# Fitting a nanobody to a Seohaeicola DUF6455 protein

The target is a DUF6455 domain-containing protein from Seohaeicola, or possibly one domain of it. The site is a helix and its neighboring loops, and the binder is a nanobody.

Target sequence: MGLFRKIAESNDLVTGMTSRLGIDMAERMMRNPERETSLVRSMAMACMGCNGHLSCALLQADSDHLDAAPDFCRNRETLAALQAA

Starting nanobody: DVQLVESGGGLVQPGGSLRLSCAASGRELSAKYFGWFRQAPGKAREFVVAIASSGRTVDAVSLEGRFTISRDNAKNTVYLQINSLRPEDTAVYYCASADRVSSRTGNIESYFDYWGQGTLVTVSS

In silico complex, binder last:
């Protein structure tokens, strides 16, 4: 029975990753809240299926900045697209 | 060449506490991470807790915060405080360290390059 914990972890990891990648989700949310809320939800759902939660947490604990999402991240391509925008 | 030596294991009563130590030695060590893993009889080795060079920690959620890692960078030593010990905590506890972050795998064990030989903790029932 860890579903609530897994959901919360996934939301935290996505938030932490976008911040470390330099993605201004607050500004994006101000421009188009419906689209960006849907995007964040989609990323959190993908993260719930990821087996790398502890590894992602450790990577984020190590630094406040990352050049790219880790190779195992299921949101890797989405996050890269957001960084390029 | 990094060597890790755990100490502090032994026989303890349920509900008790124990502090394990891990002394790191070797040339010019700049470990980014130290971690503790454990292996109970007949089970796979599992992650317990890690500490990054920033001082931030990551712990296995299932352990309910009973395990606290700390490090003394001046002594190149890492500690594991285990509280409210239960018989299921009986295991060999391993200290591990890593010099660099790897982004290629989601398996947290693969991040650690150097491992100690382990120290046995037995919690009587």

Numbering is sequential along each chain, with no antibody scheme. All structures and outcomes here are a model's predictions, plausible but untested by experiment.

The target helix displays hydrophobic Leu54, Leu58 and Leu59 among Ser55, Ala61 and Asp62. The nanobody meets it with all three variable loops, CDR1 to CDR3, and some framework. Each round mutates the working design, the best nanobody so far.

## The target helix and its flanking loops

Round 1 puts proline in place of Tyr33, which rests on target Leu58 and Asp62, and glycine in place of Ser103, which touches target Pro70 and shares a backbone hydrogen bond with Asp71. The pair is computed to be favorable and enters the working design. Pro33 touches only Asp62, and Gly103 has no steady partner. Target Asp62 trades its salt bridge with binder Lys32 for hydrogen bonds with binder Ser53 and Tyr111, suggesting that the loops resettle.

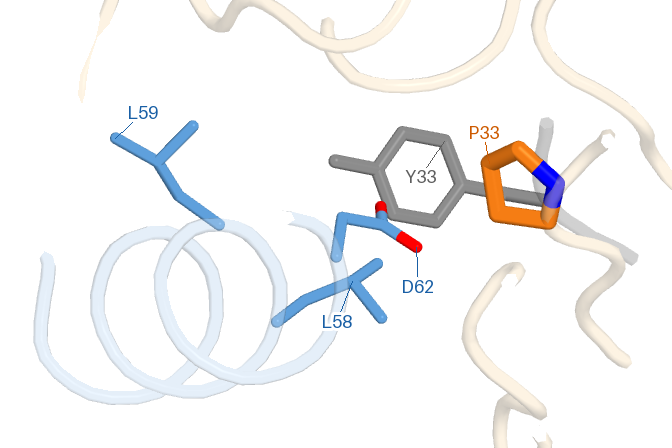
Proline in place of Tyr33 near target Leu58, Leu59 and Asp62, with the old side chain gray, the new orange and target residues blue. In every panel, a dashed line is a polar contact in that particular model; the text goes by what most predictions agree on, which may be fewer bonds.

Round 2 tries phenylalanine in place of Ala52, which touches target Ala61 and Asp62, and asparagine in place of Gly106, whose backbone bonds to target Ser55. Predicted binding is improved, and both are kept. Phe52 extends to target Leu58, while Asn106 hydrogen-bonds to target Ser55 and the Asn51 backbone and lies against Phe72. Either may help by filling empty space.

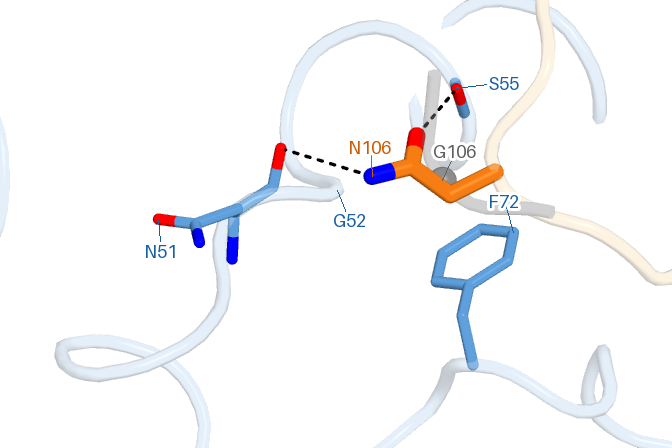
Asparagine in place of Gly106, with target Asn51, Ser55 and Phe72.

Round 3 brings asparagine in place of Ser54, currently without a steady contact, and isoleucine in place of Val101, which touches target Leu58 and bonds through its backbone to Asp62. Predicted binding is essentially unchanged, so the working design stands. Asn54 bonds to the target's Ala61 backbone and Ile101 reaches target Leu59, but added contacts need not bring a gain.

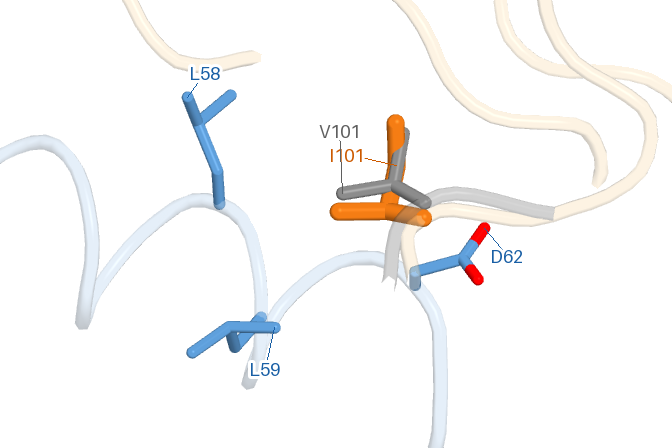
Isoleucine in place of Val101, with target Leu58, Leu59 and Asp62.

Round 4 sets leucine in place of Gly103, which grazes target Leu59 and Pro70, and alanine in place of Tyr111, which covers target Ser55, Leu58 and Leu59. The variant underperforms in silico and is dropped. Leu103 finds Ser55 and Leu58, but Ala111 leaves the helix, and the exchange may not repay the missing ring.

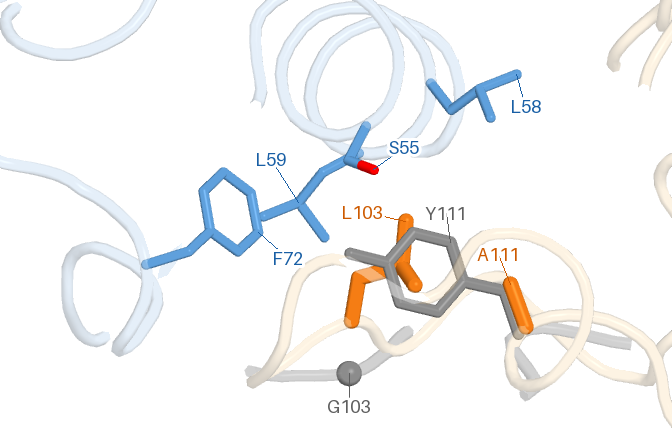
Leucine in place of Gly103 and alanine in place of Tyr111, near target Ser55, Leu58 and Leu59.

Round 5 tests methionine in place of Phe52, which lies on target Leu58, Ala61 and Asp62, and leucine in place of the helix-covering Tyr111. This design is predicted to bind more weakly and is set aside. Met52 keeps the same partners, whereas Leu111 retains only target Ser55. Losing either aromatic ring could be responsible.

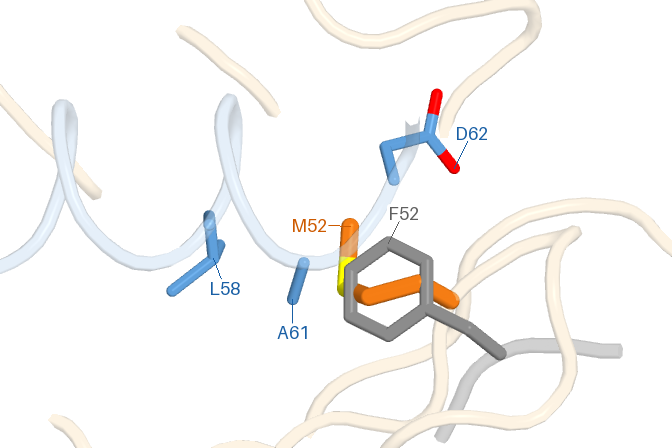
Methionine in place of Phe52, against target Leu58, Ala61 and Asp62.

Round 6 combines valine in place of Leu29 and asparagine in place of Ser54, neither in steady contact, with isoleucine in place of Val101 and leucine in place of Tyr111, both touching target Leu58. The combination outperforms in silico and becomes the working design. Asn54 bonds to the target's Ala61 backbone, Ile101 adds target Leu59, and binder Gly103 takes over from Arg104 in bonding to target Asp71. Val29 has no steady partner, and Leu111 only brushes the helix. Three of these mutations appeared earlier without a gain, so the benefit may come from their combination or indirectly from Val29.

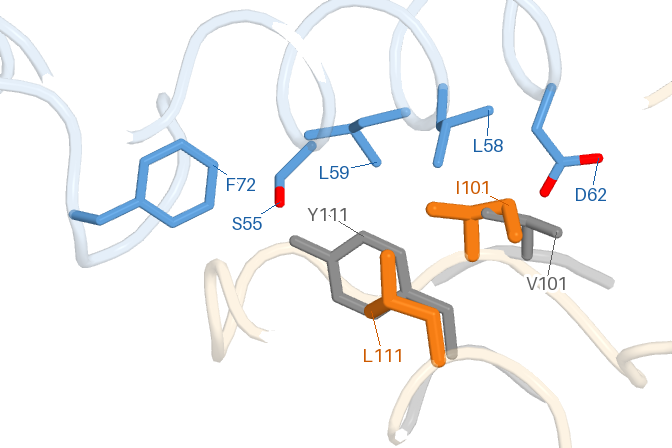
Isoleucine in place of Val101 and leucine in place of Tyr111, near target Ser55, Leu58, Leu59 and Asp62.

## CDR3 and the target's leucines

Round 7 puts alanine in place of Lys32, now without a lasting contact, and valine in place of Ile108, which sits on target Leu54, Ser55 and Leu58. The pair is predicted to be tolerated, with no clear gain, and is not adopted. Val108 keeps those partners, so a smaller branched side chain seems sufficient.

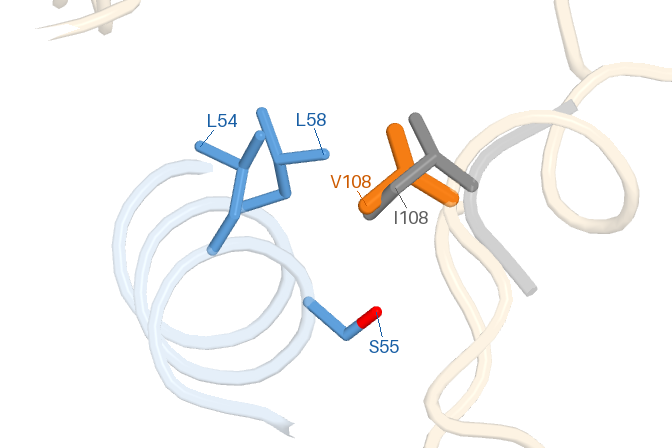
Valine in place of Ile108, with target Leu54, Ser55 and Leu58.

Round 8 introduces tyrosine in place of Ile101, which contacts target Leu58, Leu59 and Asp62, and tryptophan in place of Leu111, which skims target Ser55 and Leu58. Predicted binding is sharply reduced, and neither is kept. Trp111 settles on the helix, but Tyr101 disengages, losing even its backbone bond to Asp62. Two bulky rings may not fit together here.

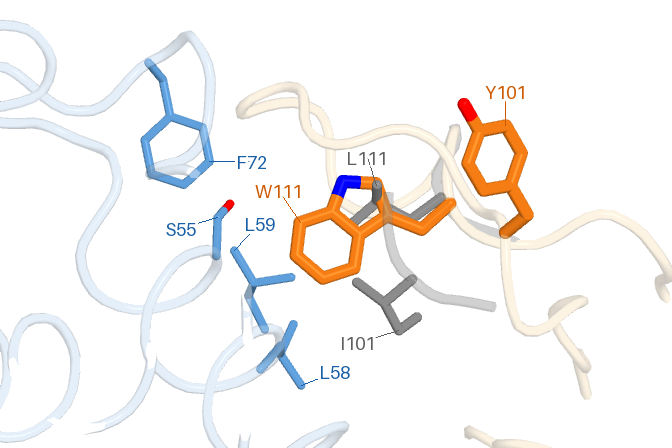
Tyrosine in place of Ile101 and tryptophan in place of Leu111 near target Leu58 and Leu59, with the old binder laid onto the new pose.

Round 9 puts aspartate in place of Arg56, which forms a salt bridge with target Asp64 and bonds to the Ala61 backbone. It adds arginine in place of Ile101 and methionine in place of Ile108, both on the target's leucines, and serine in place of Gly103, the partner of target Asp71. The set is computed to be strongly unfavorable and is discarded. No reliable pose emerges, though repulsion between Asp56 and target Asp64 is one plausible cause.

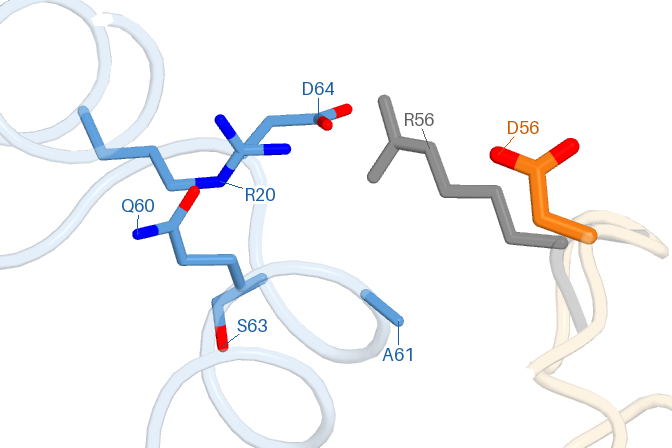
Aspartate in place of Arg56 near target Arg20, Ala61 and Asp64, with the variant laid onto the earlier design's pose.

Round 10 tries serine in place of Ala50, which grazes target Leu58, and phenylalanine in place of Ile101, on target Leu58, Leu59 and Asp62. The variant is predicted to bind far more weakly and is dropped. Ser50 stays marginal, while Phe101 keeps its neighbors but lacks the backbone bond to Asp62. The ring may displace the backbone, though serine could share the blame.

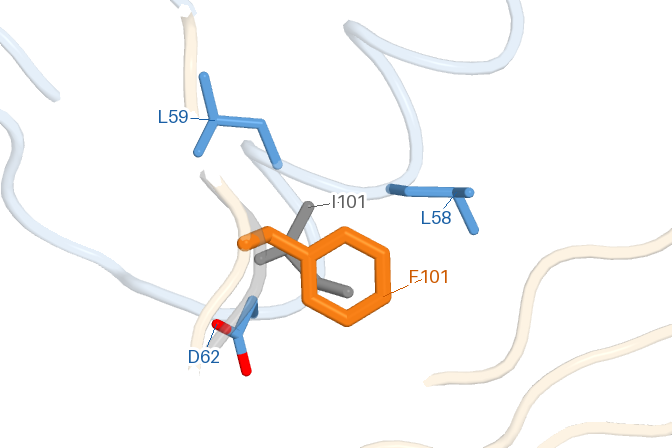
Phenylalanine in place of Ile101, with target Leu58, Leu59 and Asp62.

## Both ends of the target helix

Round 11 brings serine in place of Phe52, which covers target Leu58, Ala61 and Asp62, and leucine in place of Gly103, bonded to target Asp71. Predicted binding is reduced, so the working design stands. Leu103 keeps that bond and adds target Leu59 and Pro70. Ser52 bonds to the Ala61 backbone but gives up Leu58, as does binder Phe47. The lost aromatic packing may outweigh the additions.

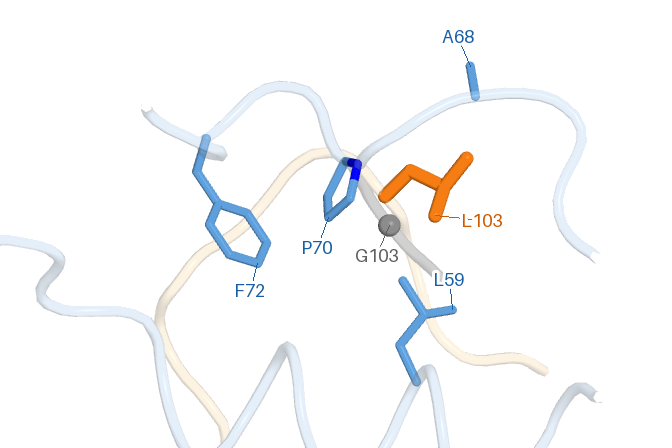
Leucine in place of Gly103, near target Leu59, Pro70 and Phe72.

Round 12 tests arginine in place of Ile101, on target Leu58, Leu59 and Asp62, and leucine in place of Asn106, which touches target Phe72 and bonds through its backbone to Ser55. The pair is predicted to be highly damaging and is rejected. Arg101 only brushes Asp62, and Leu106 keeps Phe72 without the Ser55 bond. A charge probably suits the leucine patch poorly, though neither mutation is isolated.

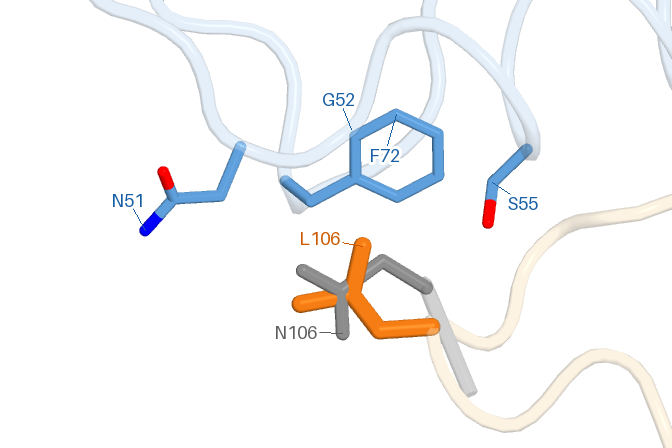
Leucine in place of Asn106, with target Asn51, Ser55 and Phe72.

Round 13 sets tryptophan in place of Asn54, bonded to the target's Ala61 backbone, and phenylalanine in place of Asn106, bonded to target Ser55. It underperforms badly in silico and is not kept. Trp54 rests on Ala61 and Phe106 on target Gly52 and Phe72, but those bonds vanish, as does the one from binder Arg56 to Ala61. Packing seems a poor substitute for polar contacts here.

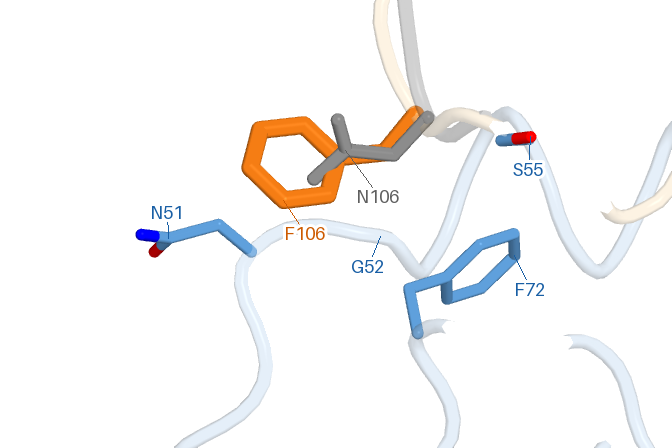
Phenylalanine in place of Asn106, with target Gly52, Ser55 and Phe72.

Round 14 alters three light contacts: isoleucine in place of Pro33, by target Asp62; tryptophan in place of Ser102, by target Leu59; and alanine in place of Leu111, by target Ser55 and Leu58. It also puts asparagine in place of Ile108, seated on target Leu54, Ser55 and Leu58. The set is computed to be unfavorable and is dropped. Ile33 and Trp102 stay peripheral, Ala111 loses touch and Asn108 hardly meets its partners. Thinner hydrophobic cover may cost more than binder Arg100 gains from a new salt bridge to target Asp62.

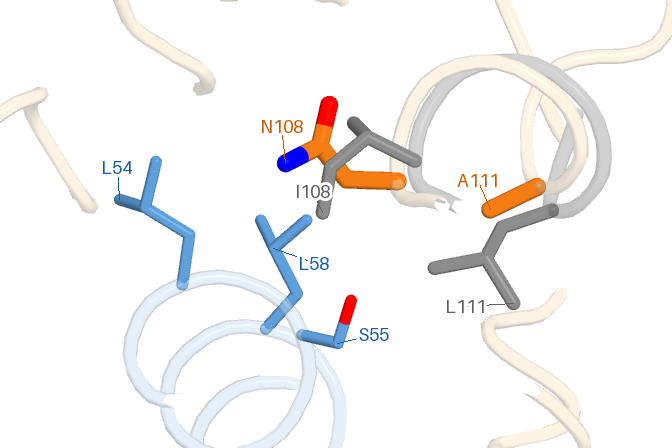
Asparagine in place of Ile108 and alanine in place of Leu111, near target Leu54, Ser55 and Leu58.

Round 15 tries tyrosine in place of Phe52, on target Leu58, Ala61 and Asp62, and threonine in place of Asn106, on target Ser55 and Phe72. With them come isoleucine in place of Asp59, which grazes target Leu54, and serine in place of Thr105, which grazes Ser55 and Phe72. Predicted binding is greatly reduced, and none is retained. Tyr52 bonds to the Leu58 backbone and Ser105 to Ser55, but binder Asn54, Gly103 and Thr106 lose their hydrogen bonds, perhaps because both loops shift.

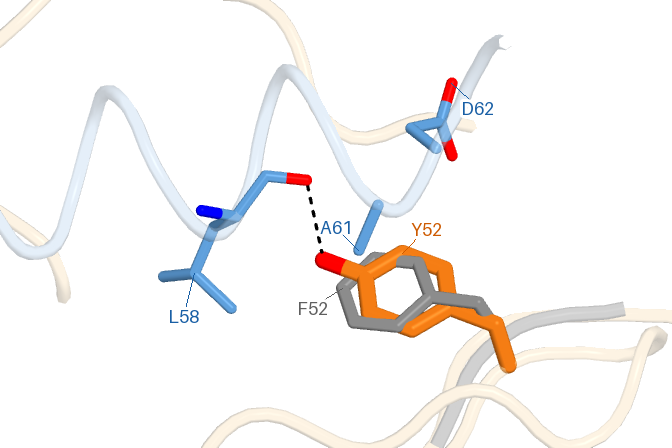
Tyrosine in place of Phe52, against target Leu58, Ala61 and Asp62.

## CDR2 and the target's acidic edge

Round 16 puts phenylalanine in place of Arg56, which engages target Ala61 and Asp64 close to the like-charged Arg20, and leucine in place of Gly103, bonded to target Asp71. The variant is predicted to bind much more weakly and is discarded. Leu103 again keeps its bond and adds packing, while Phe56 merely leans on Ala61. The lost salt bridge and hydrogen bond probably outweigh any relief from repulsion, though Leu103 may also cost something.

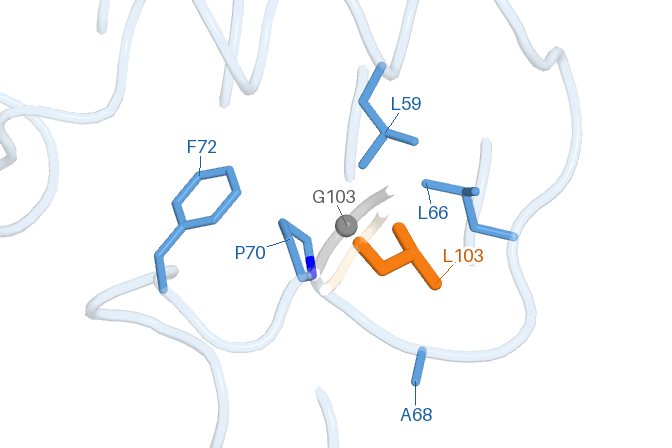
Leucine in place of Gly103, among target Leu59, Leu66, Pro70 and Phe72.

Round 17 introduces arginine in place of Phe52, on target Leu58, Ala61 and Asp62, and aspartate in place of Thr105, which skims target Ser55 and Phe72. The pair is computed to be very unfavorable and is dropped. Arg52 keeps the same neighbors and the Asp105 backbone bonds to Ser55, but binder Arg56 and Ile101 lose their hydrogen bonds. Partly burying new charges may be the expense.

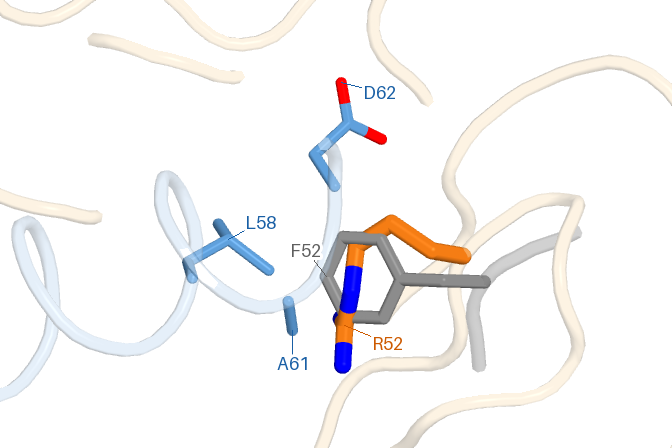
Arginine in place of Phe52, with target Leu58, Ala61 and Asp62.

Round 18 sets isoleucine in place of Asn54 and asparagine in place of Arg56, both bonded to target Ala61. It adds methionine in place of Ala50, just touching target Leu58, and isoleucine in place of Gly103, bonded to target Asp71. The set is predicted to be severely damaging and is rejected. The nanobody cannot be placed with confidence, so contacts cannot explain the result.

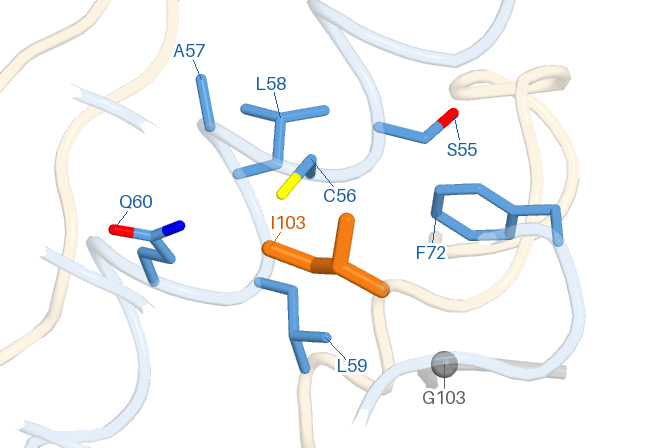
Isoleucine in place of Gly103 near target Ser55, Leu59 and Phe72, with the variant laid onto the earlier design's pose.

Round 19 tests aspartate in place of Asn54, bonded to the target's Ala61 backbone, and arginine in place of Ile101, on target Leu58, Leu59 and Asp62. It underperforms by a wide margin in silico and is not kept. Its pose is too uncertain to read. Aspartate's inability to donate a side-chain hydrogen bond could matter, as could a charge facing the leucines.

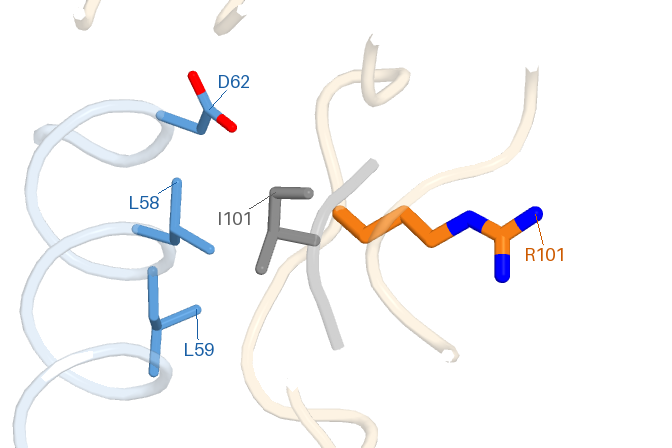
Arginine in place of Ile101, with target Leu58, Leu59 and Asp62.

## The whole interface

The best design is the one from round 6, predicted to bind far more tightly than the start, with a confidently modelled interface. It carries Val29, Pro33, Phe52, Asn54, Ile101, Gly103, Asn106 and Leu111.

Final nanobody: DVQLVESGGGLVQPGGSLRLSCAASGREVSAKPFGWFRQAPGKAREFVVAIFSNGRTVDAVSLEGRFTISRDNAKNTVYLQINSLRPEDTAVYYCASADRISGRTNNIESLFDYWGQGTLVTVSS

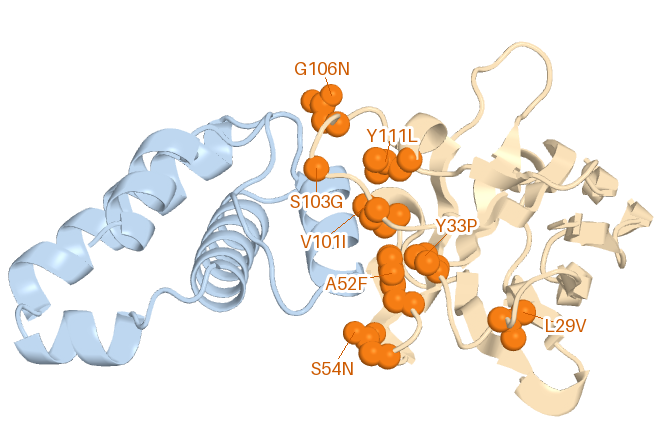
The final complex, with the target pale blue, the binder pale orange and side chains that differ from the start as orange spheres.

The predictions favor hydrophobic cover over the target's Leu54, Leu58 and Leu59. The binder supplies it with Phe47, Val58, phenylalanine at 52, and branched aliphatic side chains, isoleucine or valine, at 101 and 108.

Around that center they favor polar anchors: binder Asn54 and Arg56 on the target's Ala61 backbone, Arg56 paired with target Asp64, and Asn106 beside target Ser55 and Phe72. The backbones of binder Ile101 and Gly103 bond to target Asp62 and Asp71, respectively.

Because mutations always come in groups, advice on single positions is inferred. The predictions argue against rings or arginine at binder position 101, replacing Phe52 or Arg56, hydrophobic bulk at 54, 103 or 106, and a polar side chain at 108. They favor side chains that cover the leucines while leaving the surrounding hydrogen bonds intact.